# Nanobody variants against a Selenomonas VRR-NUC domain-containing protein

The target is a VRR-NUC domain-containing protein from Selenomonas, possibly a single domain of it: MTEKQVERKFVKAVKEAGGLAMKFVSPGRIGVPDRIVLMPDGRIAFAEIKRPGGKLRRAQEAAHREIRTMGFPVCVIRSDTDIRTFCEFFFDA

Starting nanobody, numbered sequentially along the chain: QLQLVESGGGLVQAGGSMRLSCAASRNIARDILGWHRQAPGKQRELVAKIRGEKTSYADSVKGRFTISRDNTKNTVYLQMNSLKVEDTAVYYCAAFTTGASDPYWGQGTQVTVSS

In silico complex, binder last:
């Protein structure tokens, strides 16, 4: 499964759960997560999309840590199991 | 780092009640806590979830199960009433924290409901 396939599945699953997984871009800042996830109750989380077995680059590790320090979740999504678990934790049934 | 330890599982007759406990190694007031279960040959499924004071439940357990949390004891509970044979599973406590990319999982406790 490619990273692009993981991303498409993730975006679809988030939409089906009632959210929006929008592309996240921060010009001039490298390593930011791929997606910002908006939830119907006004919460947000960030998601980094990787192919199965994919590793974070050092810049991604640093950017993710900074975001988490500010109190925002940053999840790494590599598989169908990760997608399901993310939706289970962040969206209500 | 967070450690979760489940307890309270065992054998119970159908129609009976049981309470599961999950002891956390630190304060969990700001985390998302859940109970999941896995029956033999089946996929692990979310049973109940609590975030702050907000709770949610799988359709299969609504009205029978209640999740609660005692933040002074760093403990989350699952009260299971009107138990059915199909509730037989290993029950896992899980937590999602803002400091990690993945949830933390306990080792699980067996619940067996006999007819």
């Amino acid at each position: 499964m490619t990273e692009k396939q993981v991303e498409r599945k993730f975006v679809k699953a988030v939409k089906e759960a009632g959210g929006l997984a929008m592309k996240f871009v921060s010009p001039g800042r490298i390593g930011v997560p791929d997606r910002i996830v908006l939830m119907p109750d006004g919460r947000i989380a960030f998601a980094e999309i990787k192919r199965p077995g994919g590793k974070l680059r050092r810049a991604q590790e640093a950017a993710h840590r900074e975001i988490r320090t500010m109190g925002f979740p940053v999840c790494v999504i590599r598989s169908d199991t990760d997608i399901r678990t993310f939706c289970e934790f962040f969206f209500d049934a | 780092q967070l450690q979760l330890v489940e307890s309270g599982g065992g054998l119970v007759q159908a129609g009976g009640s049981m309470r599961l406990s999950c002891a956390a190694s630190r304060n969990i007031a700001r985390d998302i806590l859940g109970w999941h279960r896995q029956a033999p040959g089946k996929q692990r499924e979310l049973v109940a979830k609590i975030r702050g004071e907000k709770t949610s439940y799988a359709d299969s357990v609504k009205g029978r199960f209640t999740i609660s949390r005692d933040n002074t004891k760093n403990t989350v509970y699952l009260q299971m009433n009107s138990l059915k044979v199909e509730d037989t599973a290993v029950y896992y406590c899980a937590a999602f924290t803002t400091g990690a990319s993945d949830p933390y999982w306990g080792q699980g406790t067996q619940v067996t409901v006999s007819s």

Every structure and effect described here is a computed prediction rather than a measurement.

(1) T98→R/S101→D alters the binder's CDR3, where T98 grazes target R68 and G71 to P73, and S101 rests on target V76. The mutant probably binds more loosely than its parent, the starting design. R98 meets target G71 and D101 lies against target C75 and V76; either new charge could be responsible.

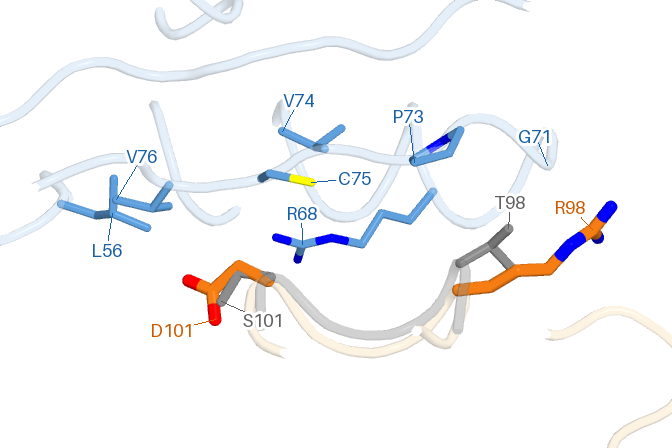
T98→R/S101→D, with old side chains in gray, new ones in orange, and target residues including G71, C75 and V76 in blue. In every panel, a dashed line is a polar contact in that particular model; the text goes by what most predictions agree on, which may be fewer bonds.

(2) I32→E replaces a CDR1 side chain lying against target F89 and F90. Judged against the parent, the predicted hold is far looser. E32 forms a salt bridge with target R43 but leaves F90, suggesting that a charge pair cannot replace nonpolar cover for these rings.

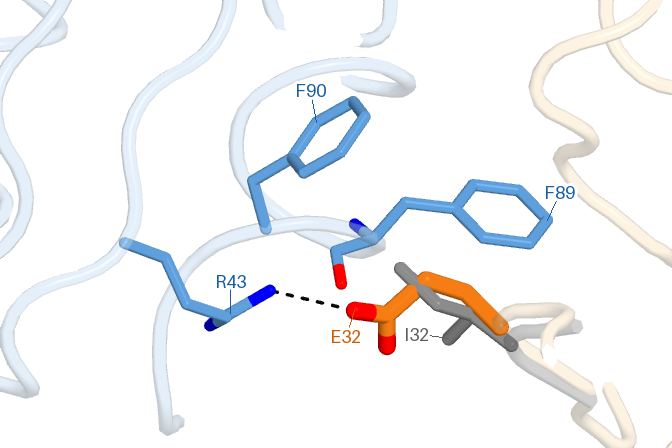
I32→E beside target R43, F89 and F90.

(3) S56→D/D102→H changes a CDR2 serine that skims target D92 and a CDR3 aspartate close to target D82. The pair is predicted to benefit binding and joins the parent. D56 hydrogen-bonds to the target backbone at A93, and H102 does so at V76. These bonds and relief of repulsion from target D82 may all help, though neither mutation is isolated.

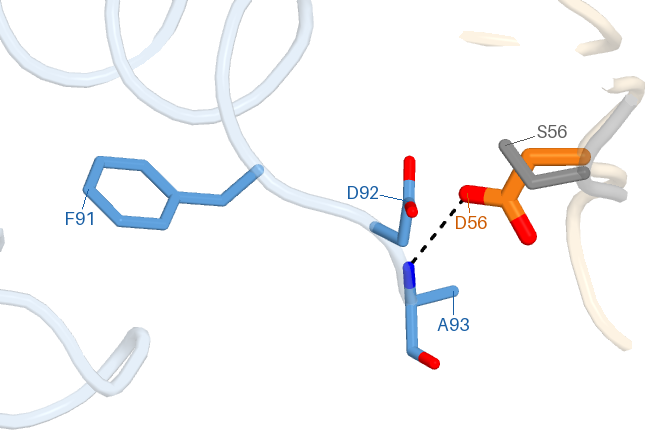
S56→D beside target F91, D92 and A93.

(4) S101→M enlarges a residue that touches target V76 and shares a backbone hydrogen bond with it. The mutation appears detrimental to modelled binding. M101 keeps both contacts and reaches target L56, so the contacts do not explain the loss.

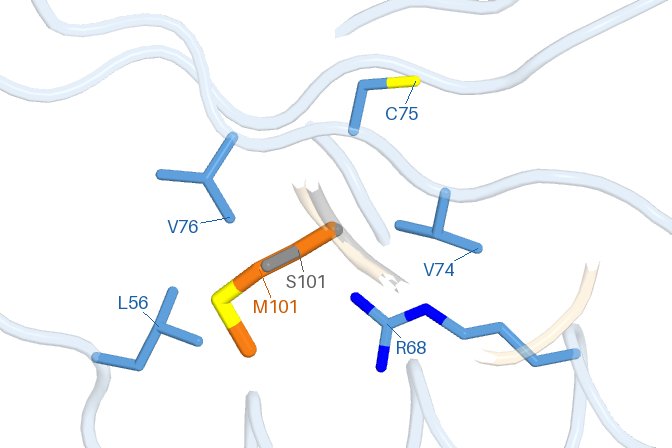
S101→M near target L56 and V76.

(5) T98→R alone replaces a threonine now resting on target G71 and F72. Predicted binding is probably indistinguishable from the parent's, and T98 stays. R98 only brushes target R68, M70 and G71. This tolerance points to S101→D as the liability in mutant 1, although the parent differs.

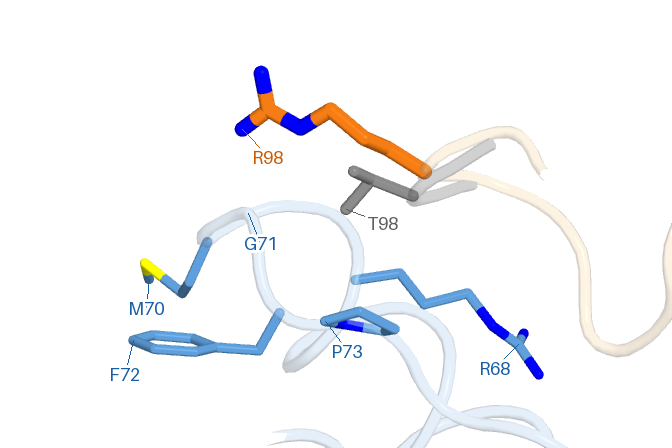
T98→R near target R68, M70, G71 and F72.

(6) D56→K/Y57→K/T98→S changes the aspartate bonded to target A93, a tyrosine grazing A93, and the threonine on target G71 and F72. The computed hold is looser than the parent's. K56 touches target D92 and A93 without the hydrogen bond, K57 has no stable partner, and S98 makes only glancing contact. Any of these losses may contribute.

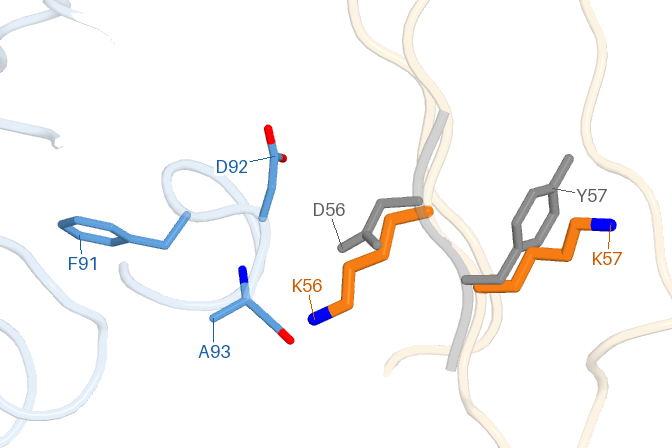
D56→K/Y57→K beside target F91, D92 and A93.

(7) F96→V/S101→A/P103→L alters three CDR3 contacts: F96 with target C75, F89 and F90, S101 with target V76, and P103 with target T85 and F89. The set is predicted to be severely detrimental to binding. The complex cannot be modelled reliably, so the new contacts are unknown. Disrupted packing around target F89 is one possible cause.

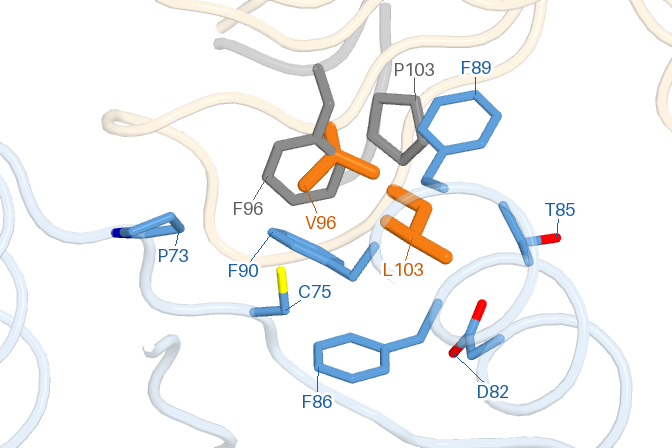
F96→V/P103→L with target C75, T85, F89 and F90.

(8) I32→M/R51→N changes the isoleucine on target F89 and F90 and a CDR2 arginine that pairs with target D41 and lies against R43. The combination appears harmful to predicted binding. M32 retains both rings, but N51 has no lasting contact, and binder K49 loses its salt bridge to target D92. The lost charge pairs are a plausible cause, though M32 may also contribute.

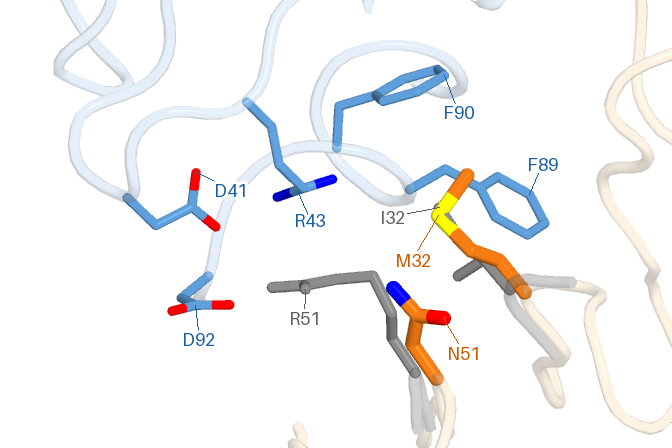
I32→M/R51→N with target D41, R43, F89 and F90.

(9) G99→Y/P103→T replaces a glycine skimming target R68 and the proline on target T85 and F89. Binding is expected to be far looser than the parent's. Both new residues keep those partners, but binder H102 loses its contacts with target V76. Glycine's flexibility or proline's rigidity may be needed to shape the loop.

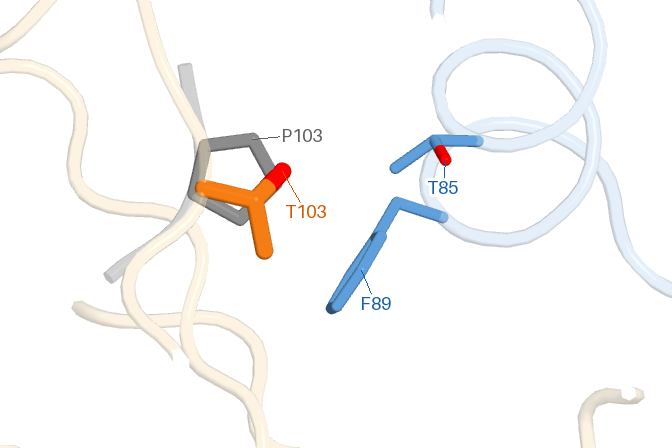
P103→T beside target T85 and F89.

(10) S101→P replaces the serine whose backbone bonds to target V76. The predicted hold is firmer, and this mutant becomes the parent. P101 keeps that bond and adds target R68, while binder F96 reaches target P73 and binder H102 loses its packing against V76. Proline may steady the loop in a way that methionine cannot.

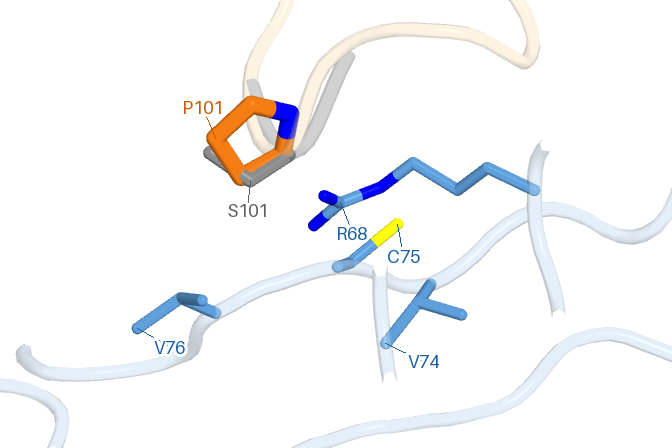
S101→P near target R68, C75 and V76.

(11) G99→D puts an acid where glycine grazes target R68. It is predicted to be neutral for binding and is not kept. D99 still only skims the arginine, with no salt bridge. Contacts of binder F96 with target P73 and binder T98 with target F72 lapse at no evident net cost.

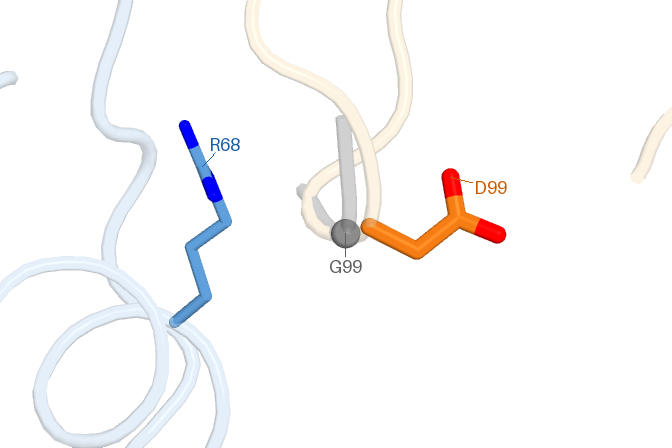
G99→D beside target R68.

(12) K49→I removes a CDR2 lysine that pairs with target D92 and hydrogen-bonds to the target backbone at E88, F89 and F91. The mutation appears detrimental to computed binding. I49 simply leans on target F89, and binder R51 trades its bridge to target D41 for a bond to the F89 backbone. Lysine probably caps exposed carbonyls at the end of the target helix, which a hydrocarbon cannot do.

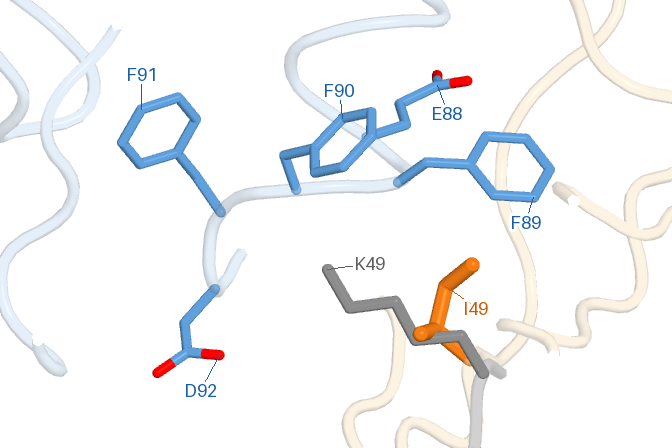
K49→I beside target E88 through D92.

(13) R51→W replaces the arginine paired with target D41 and lying against R43. Against the parent, the modelled hold is far looser. W51 contacts target M39, R43 and F90, and binder K54 takes over D41, but binder K49 loses its bridge to target D92 and binder L46 its packing against target E88. The bulky ring seems to unsettle the surrounding interface.

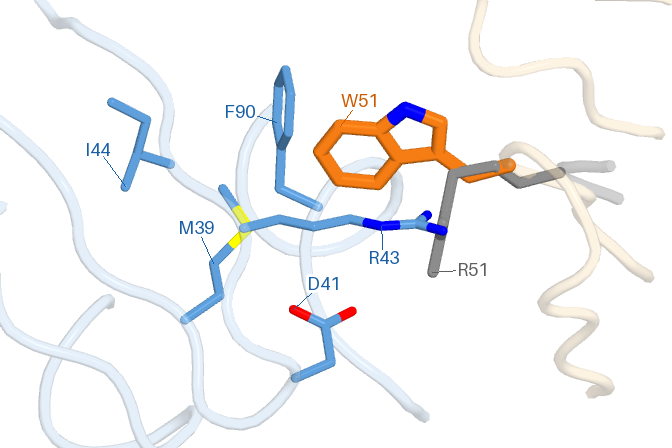
R51→W among target M39, D41, R43 and F90.

(14) D56→K reverses the charge of a residue touching target D92 and bonded to the A93 backbone. Predicted binding is probably looser than the parent's. K56 keeps both contacts but forms no salt bridge, while binder H36, in the framework, loses target E88 and F89. Local charge would seem to favor lysine, so the cost may be indirect.

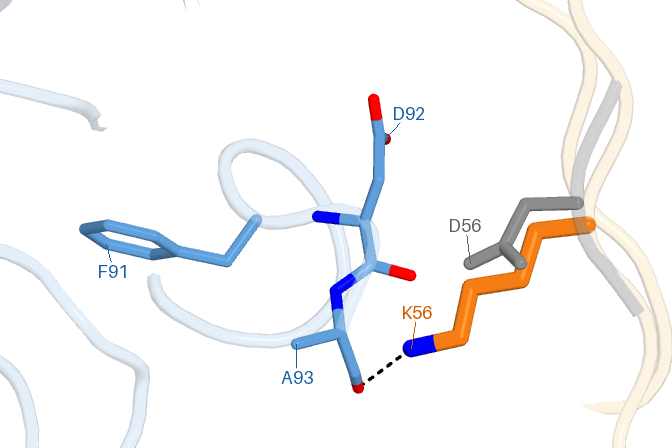
D56→K beside target D92 and A93.

(15) K49→G/D56→T removes the lysine bonded to the target's helix end and the aspartate bonded to target A93. The expected hold is far looser than the parent's. G49 merely grazes A93, while T56 bonds to the backbone of target D92. Loss of the lysine's network is the likely cause, in line with mutant 12, though T56 may add to it.

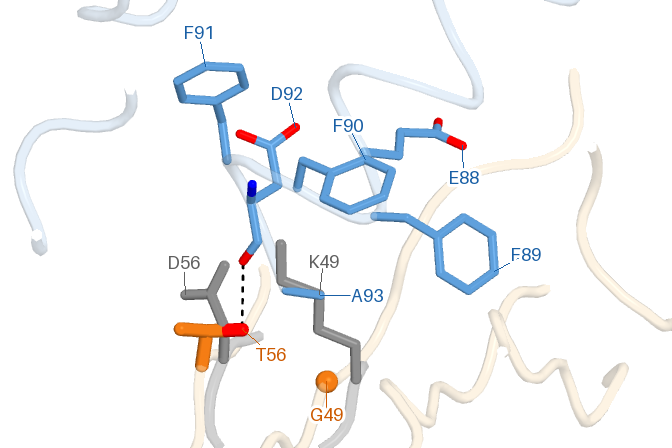
K49→G/D56→T with target E88 through A93.

(16) D56→Y/P103→N changes that same aspartate and the proline on target T85 and F89. The pair is predicted to be strongly detrimental to binding. Y56 retains only target D92 and N103 only target F89, while binder P101 leaves target V76 and binder I32 leaves target F90. As in mutant 9, replacing P103 accompanies lost V76 contacts, suggesting that it supports the loop.

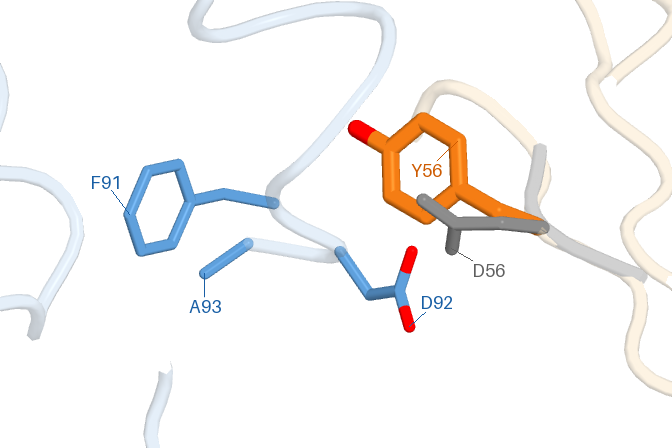
D56→Y beside target F91, D92 and A93.

(17) L33→V/T98→L/G99→D changes a CDR1 leucine with no stable target contact, the threonine on target G71, F72 and P73, and the glycine near target R68. The set appears beneficial to predicted binding and is carried forward. All three contact patterns persist, while binder P101 gains target C75, binder H102 settles back against target V76, and binder F96 leaves target P73. Since G99→D alone is neutral, leucine may suit the nonpolar loop better, or V33 may act indirectly.

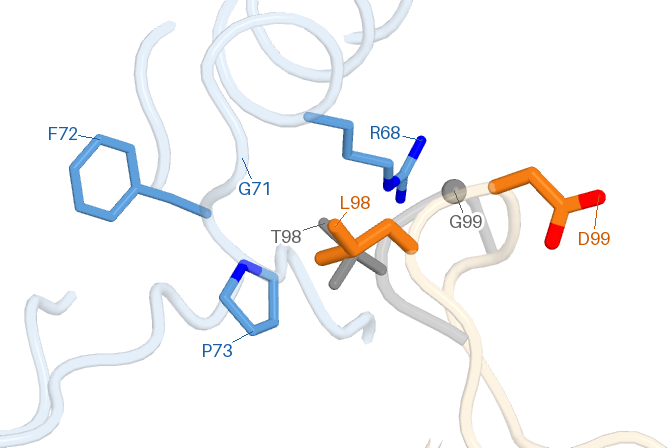
T98→L/G99→D with target R68, G71, F72 and P73.

(18) E53→T/A100→G changes a CDR2 glutamate lacking a steady partner and an alanine brushing target R68 and V74. Computed binding is probably indistinguishable from that of the parent, which is retained. Neither position gains a contact, and both seem peripheral.

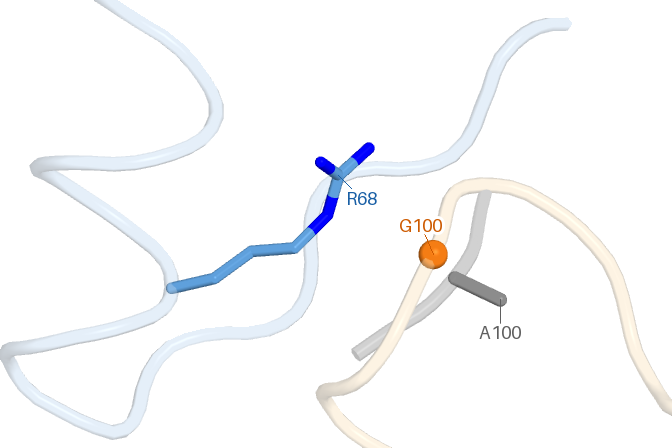
A100→G beside target R68.

The best design is mutant 17, carrying L33→V/S56→D/T98→L/G99→D/S101→P/D102→H. Its interface is modelled with confidence, and it is predicted to bind far better than the start.

Final sequence: QLQLVESGGGLVQAGGSMRLSCAASRNIARDIVGWHRQAPGKQRELVAKIRGEKTDYADSVKGRFTISRDNTKNTVYLQMNSLKVEDTAVYYCAAFTLDAPHPYWGQGTQVTVSS

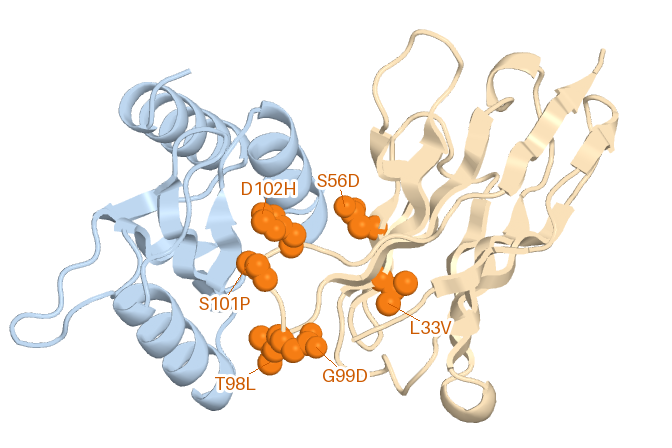
The final complex, with the target in pale blue, the binder in pale orange and side chains that differ from the start as orange spheres.

The predictions favor nonpolar cover for target F89 and F90. Binder I32 and F96 touch both rings, with H36, A94 and P103 also surrounding F89. Beside this patch they favor specific polar partners: binder K49 for the target's helix end and D92, R51 for target D41, and aspartate over lysine at 56 for the target's last residues.

In CDR3, they favor prolines at 101 and 103, with P101 and H102 bonded to the backbone of target V76. Leucine fits at 98, and binder positions 53, 98, 99 and 100 tolerate at least some change. The predictions argue against an acid at 32, a long side chain at 101, a bulky aromatic at 51, removal of K49, and combinations that replace F96 or P103.